# Nanobody variants against a HigA family antidote protein

The target is a bacterial addiction module antidote protein of the HigA family.

Target sequence: MVKNGMRPVHPGEILLEEFMKASAPPINANTLAKALEVPANRITAIIKGQRGITGDTAVRLAAFFNTTAEFWMNLQNAYDLCLAQRALPEKIRKHIEEKRGLLVSA

Starting nanobody, numbered sequentially along the chain: EVQLVESGGGLVQPGRSLTLSCAASGFIIESFFAGWYRQAPGKQRELVAAIRGGAIYYADSVKGRFTISRDNAKNSIYLQMNSLRPEDTALYYCAAKDYRSDPNKRYWGQGTQVTVSS

Computed backbone of the complex, before any changes:
Amino acid sequence: MVKNGMRPVHPGEILLEEFMKASAPPINANTLAKALEVPANRITAIIKGQRGITGDTAVRLAAFFNTTAEFWMNLQNAYDLCLAQRALPEKIRKHIEEKRGLLVSA
Amino acid sequence: EVQLVESGGGLVQPGRSLTLSCAASGFIIESFFAGWYRQAPGKQRELVAAIRGGAIYYADSVKGRFTISRDNAKNSIYLQMNSLRPEDTALYYCAAKDYRSDPNKRYWGQGTQVTVSS
Repeated sequence: MVKNGMRPVHPGEILLEEFMKASAPPINANTLAKALEVPANRITAIIKGQRGITGDTAVRLAAFFNTTAEFWMNLQNAYDLCLAQRALPEKIRKHIEEKRGLLVSA
Repeated sequence: EVQLVESGGGLVQPGRSLTLSCAASGFIIESFFAGWYRQAPGKQRELVAAIRGGAIYYADSVKGRFTISRDNAKNSIYLQMNSLRPEDTALYYCAAKDYRSDPNKRYWGQGTQVTVSS
């Protein structure tokens, strides 16, 4: 197994490990989904890294865990950028950079 | 190798302020899920505040009174504690977890004591 220190970190992993498992008592996906008034499969997909956290989910999580909604959206943003940067082929990045121009005032 | 060193604890009167510091070495703190935990006698160790990139969390019991911050140039995190109360008395730990490379390991400092008493 390759242990690479640069893997993308899905916000669902942080939700699971730092909030759900760390609660007293621990909160499972079904219990959280009922508390948030969302389908259980939404929460299971998020903690498995199969679904991102949307603004709707962020607001609900913020209300339940007493975070800001921005907490969750910032984690999602970092994940999305990590994936996009890793996925961009070097050749395409270079082609885009070659088309740079100057930014000037009108 | 990996170290977290807390400082800034002490004995203070209620309503006063303290700043805790945590200097990290052996890794870049910015990329970690890093934060402050506290443990009062006979209680579980609880998360007080956390930071990862631009994302910040506060426990309800400290929101509005405590502020976590990170100085990437000094590879350090801080906890500014204002309006301290006797129930804030605890051993405060800095901790960090690298979700990118070792999501099963959390690194801990040795702790710094904060005592709020008349």

All structures and binding outcomes here are computed predictions, not measurements.

## CDR contacts around target V9, I14 and E18

Trial 1 applies F33M/R52N/R100E to the starting design. Binder F33 rests on target I14 and E18, R52 on target V9 and L75, and R100 on V9 too. In the model, the substitutions render the binder far less sticky toward the target. No reliable pose emerges, and the loss cannot be assigned to any one change.

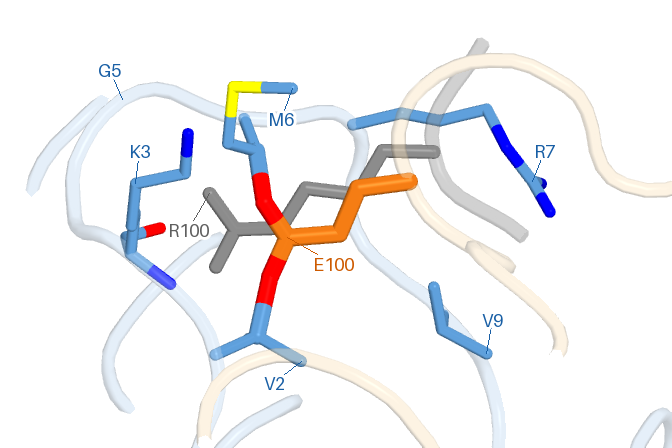
R100E near target G5, M6, R7 and V9, with the old side chain gray, the new one orange and target residues blue. Dashes in these pictures mark polar contacts in a single prediction; the text goes by what most predictions agree on, which may be fewer bonds.

Trial 2 makes Y99L in CDR3. The tyrosine lies across target V9, E13, I14, E17 and E18, hydrogen bonding to E18 and, through its backbone, to target R7. With Y99L, predicted affinity falls sharply. The complex is too uncertain to inspect, but leucine plausibly lacks the reach and polar tip this site uses.

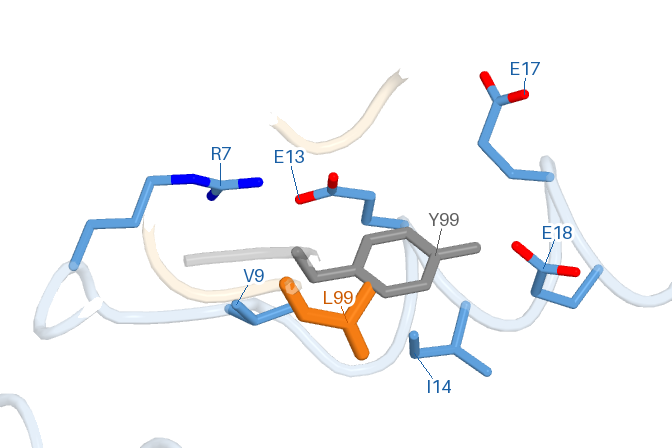
Y99L with target R7, V9, E13, I14, E17 and E18.

Trial 3 combines R52G/Y57N/Y99F. Alongside binder R52 and Y99, it changes CDR2's Y57, which sits against target F19, T67 and F71. The mutant should bind far less avidly than the running best. Its placement is unresolved, though the combined loss of packing surface and a hydroxyl may be responsible.

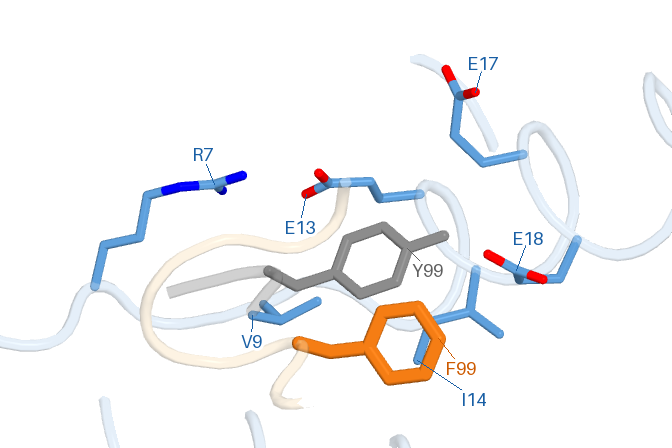
Y99F with target V9, I14, E17 and E18.

Trial 4, K97F, replaces a CDR3 lysine that only grazes target E17 and E18. The substitution is predicted to make the binder much less sticky. There is no dependable pose, and such light contacts explain little, although a positive charge may suit these glutamates better than a nonpolar ring.

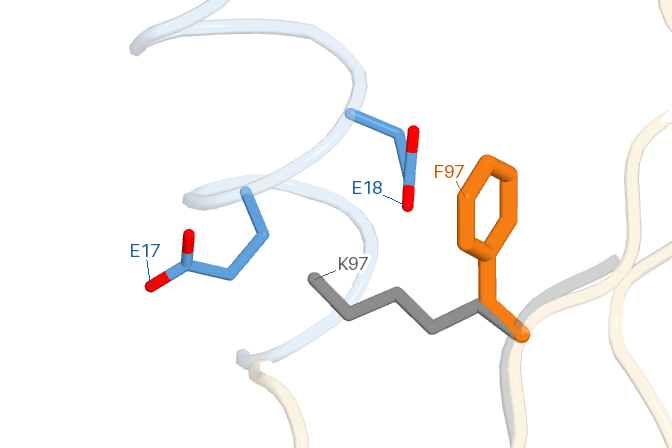
K97F laid onto the earlier design's pose, beside target E17 and E18.

Trial 5 makes F33W, changing the CDR1 ring that rests on target I14 and E18. With F33W, computed affinity rises, and this variant becomes the running best. W33 keeps both contacts, reaches target F71 and hydrogen bonds to E18, while binder K63 now meets target N66. The indole probably suits this mixed surface by offering a broader ring to the hydrophobic residues and an NH to the carboxylate.

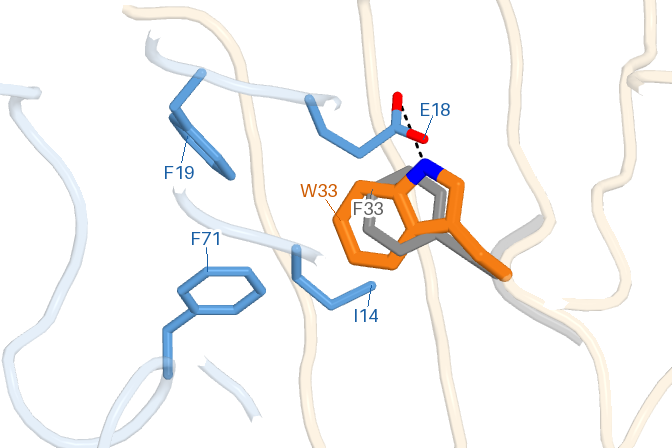
F33W with target I14, E18, F19 and F71.

## CDR2 and the target's N-terminal loop

Trial 6 adds S31D/G54R/R100G. Binder S31 has no stable partner, the G54 backbone hydrogen bonds to target N74, and R100 now bonds to the backbone of target G5 as well as touching V9. The mutant should bind more avidly than the running best, and all three substitutions carry forward. R54 retains the backbone bond and also leans on N74, G100 makes a backbone hydrogen bond to target R7, and D31 finds no lasting contact. Either new interaction could explain the gain, but neither is tested alone.

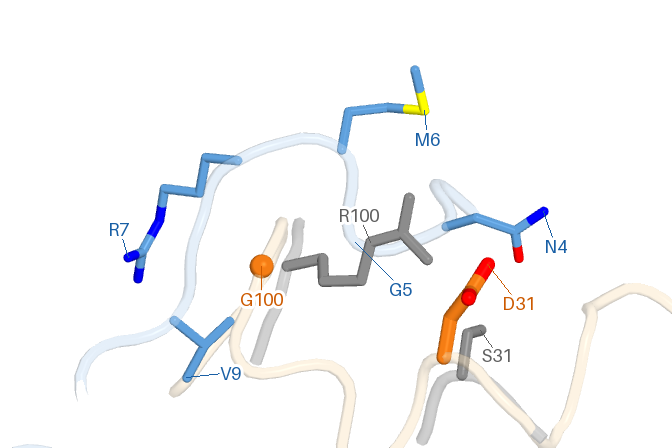
R100G and S31D with target N4, G5, M6, R7 and V9.

Trial 7 tries F32G/A55S/Y57A. Binder F32 makes no consistent contact, A55 nestles against target F71, N74 and L75, and Y57 covers target F19, T67 and F71. The modelled binder becomes far less sticky. S55 hydrogen bonds to the F71 backbone but leaves N74, and A57 reaches only F71. Binder W33 picks up F19, while K97 loses a salt bridge it has been making to target E18. Removing the Y57 ring is a likely cost, though the other changes may contribute.

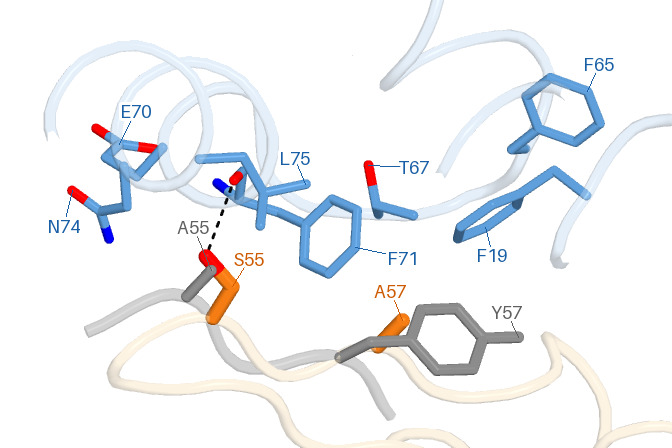
A55S and Y57A with target F19, T67, F71, N74 and L75.

Trial 8 makes R52W/Y99D/G100W. Binder R52 touches target V9 and L75, Y99 spans the target surface from V9 to E18, and G100 bonds to target R7. With these substitutions, predicted affinity drops steeply. The pose shifts: W52 meets target P8, V9, I14, A78 and Y79, D99 forms a salt bridge with R7, and W100 finds target H10, E13 and K48. Meanwhile, binder W33 and D60 lose their hydrogen bonds to target E18 and N66, and Y57 leaves target T67. The new contacts apparently cannot repay the disruption of the original arrangement.

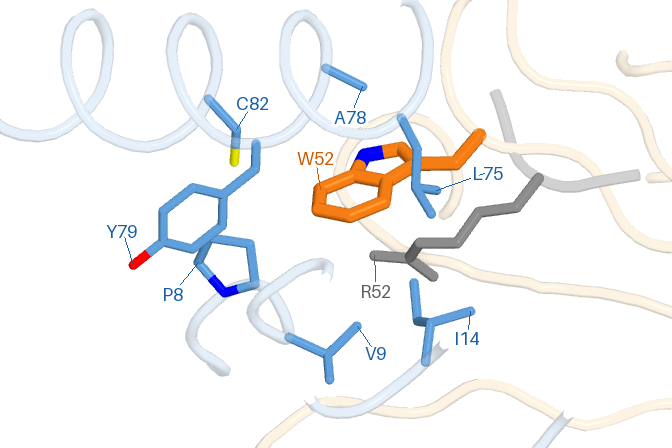
R52W with target P8, V9, I14, L75, A78 and Y79.

## CDR1 and its surroundings

Trial 9, W33H, changes the indole that touches target I14, E18 and F71 and hydrogen bonds to E18. The mutant should bind much less avidly than the running best. H33 still meets I14 and E18 but loses both F71 and the hydrogen bond, suggesting that its ring is too small to span the site.

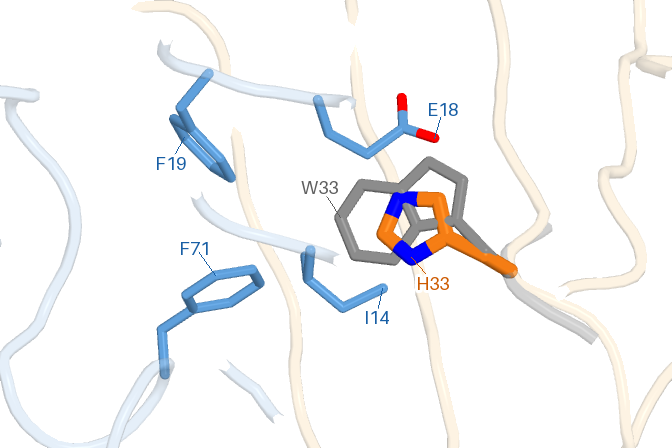
W33H with target I14, E18, F19 and F71.

Trial 10 introduces F27E/F32L/G53A at two CDR1 positions and one CDR2 position, none in steady contact with the target. In the prediction, they render the binder stickier, and this variant becomes the running best. E27 and L32 remain unengaged, A53 just brushes target A78, and binder K97 loses its salt bridge to target E18. The contacts do not explain the improvement.

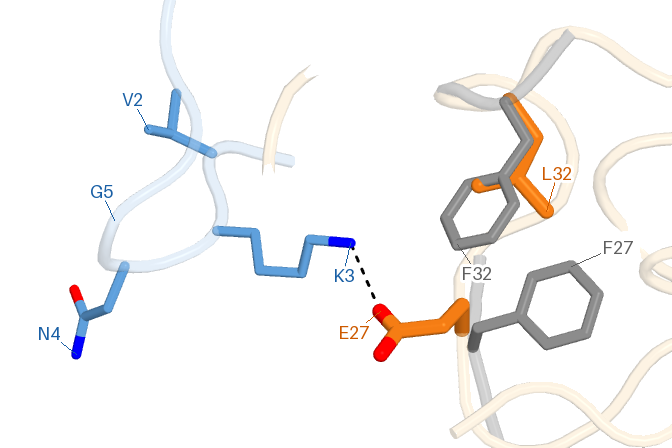
F27E and F32L with target V2, K3, N4 and G5.

Trial 11 makes W33K, again replacing the ring against target I14, E18 and F71. With W33K, expected affinity falls a long way. No trustworthy pose results. Lysine could in principle pair with E18, but charge seems a poor replacement for a broad, rigid surface.

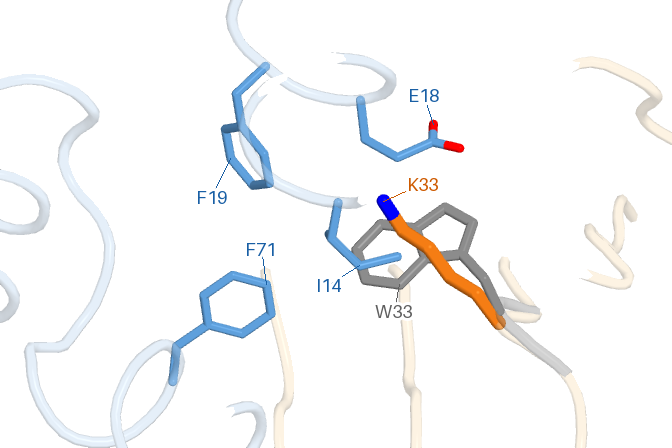
W33K laid onto the earlier design's pose, with target I14, E18, F19 and F71.

## The target's F71 patch and the helix beneath CDR3

Trial 12 tests R52L/Y57Q/S101W. Binder R52 lies against target V9 and L75, Y57 against target F19, T67 and F71, and S101 skims target M6. The mutant should bind far less avidly than the running best. L52 trades V9 for target I14, Q57 loses F19, and W101 spreads along target K3 through M6. Added contact with this terminal stretch may be worth less than the packing given up in CDR2.

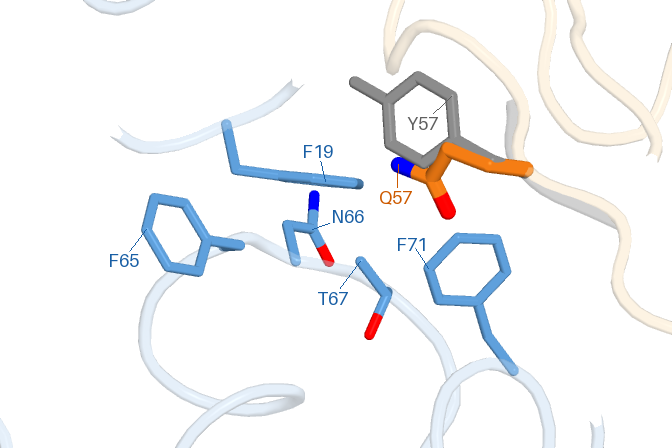
Y57Q with target F19, F65, N66, T67 and F71.

Trial 13 makes Y99L in the current running best, whose tyrosine still covers target V9, E13, I14, E17 and E18. The substitution leaves the modelled binder less sticky. L99 keeps V9, I14 and the backbone bond to target R7 but gives up the glutamates, including the E18 hydrogen bond. Binder K97 regains its salt bridge to E18, which appears insufficient to compensate.

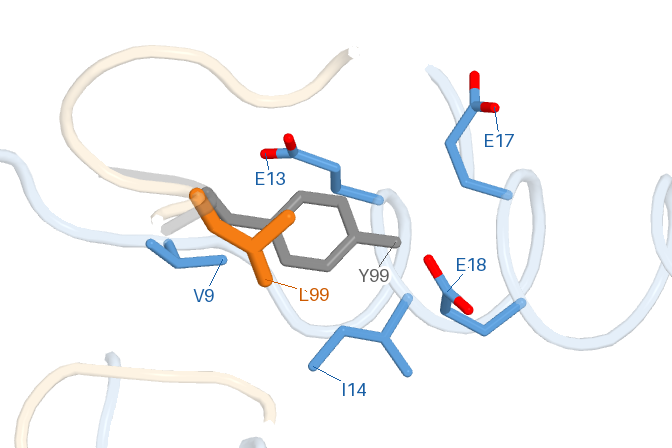
Y99L with target V9, E13, I14, E17 and E18.

Trial 14 combines W33K/A55S/Y99I. Binder W33 and Y99 share target I14 and E18, while A55 sits against target F71, N74 and L75. With this combination, computed affinity plunges. The model settles on no convincing pose, plausibly because both rings around I14 are gone.

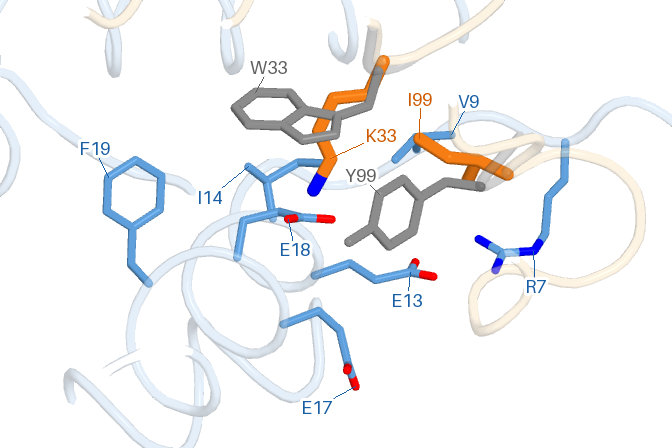
Y99I and W33K laid onto the earlier design's pose, with target V9, I14, E18 and F19.

Trial 15 makes W33R/K97R/Y99M, changing both rings that hydrogen bond to target E18 and the lysine at the edge of target E17 and E18. The mutant should bind much less avidly than the running best. Its contacts cannot be read reliably, but the result fits the idea that flexible chains, even positive ones, substitute poorly for these aromatics.

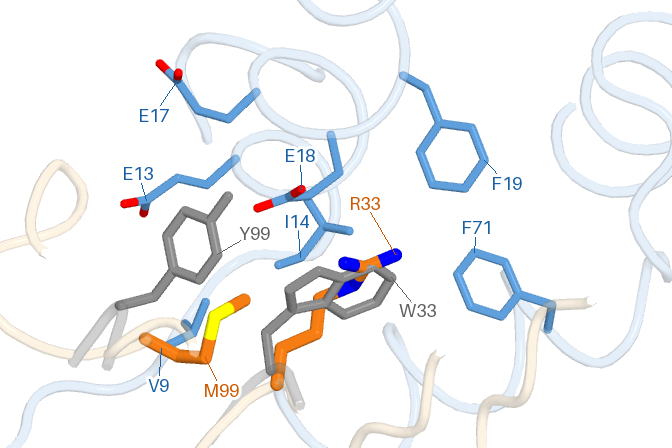
Y99M and W33R laid onto the earlier design's pose, with target I14, E17, E18 and F71.

Trial 16 tests Y99I alone, replacing the tyrosine that reaches from target V9 to E18 and bonds to R7. In the model, Y99I renders the binder far less sticky. I99 touches target V9, E13 and I14 but loses E17, E18 and both hydrogen bonds. Binder W33, K63 and K97 gain contacts with target F19, N66 and E18, respectively, without rescuing it. Leucine keeps the R7 bond, so isoleucine's branching near the backbone may carry an extra cost.

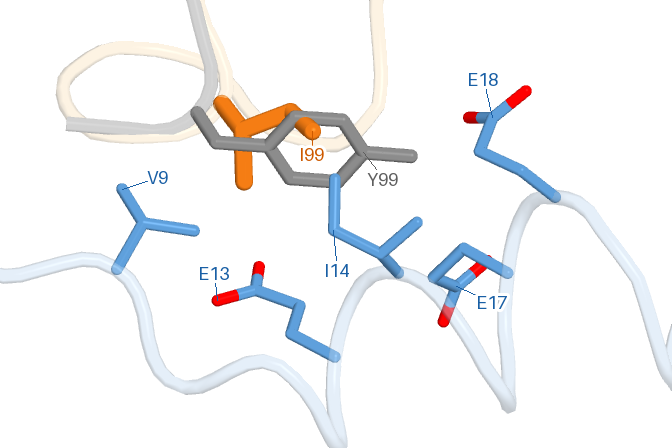
Y99I with target V9, E13, I14, E17 and E18.

## The whole interface

The overall best is the trial 10 design, carrying F27E/S31D/F32L/F33W/G53A/G54R/R100G. It is predicted to bind far more strongly than the start.

Final sequence: EVQLVESGGGLVQPGRSLTLSCAASGEIIEDLWAGWYRQAPGKQRELVAAIRARAIYYADSVKGRFTISRDNAKNSIYLQMNSLRPEDTALYYCAAKDYGSDPNKRYWGQGTQVTVSS

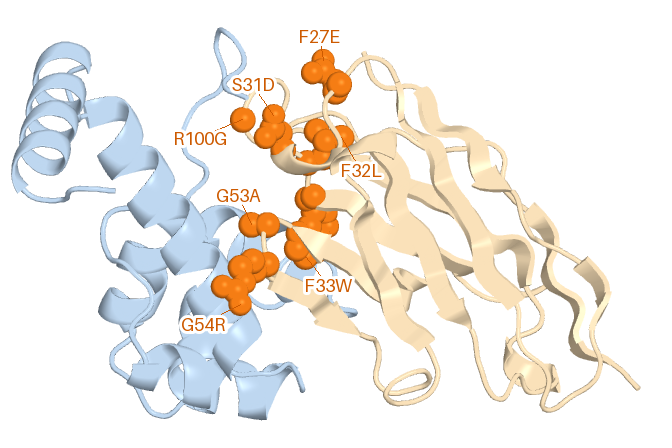
The final complex, with the target pale blue, the binder pale orange and side chains that differ from the start as orange spheres.

The predictions favor large aromatics with hydrogen bond donors around target I14 and E18: tryptophan at binder position 33 and tyrosine at 99. Binder R106 adds a salt bridge to E18, and the backbones of Y99 and G100 hold target R7.

In CDR2, the favored design keeps the Y57 ring on target F19, T67 and F71, a small A55 against target F71, N74 and L75, and long arginines at 52 and 54, the first on target V9 and L75 and the second on N74. Evidence for these comes only from combined substitutions. The binder's polar framework residues D60 and K63, never varied, hydrogen bond to target N66.

The predictions disfavor smaller or flexible replacements at binder positions 33 and 99, phenylalanine at 97, and combinations that remove the Y57 ring or add bulky contacts at the expense of the central packing and hydrogen bonds.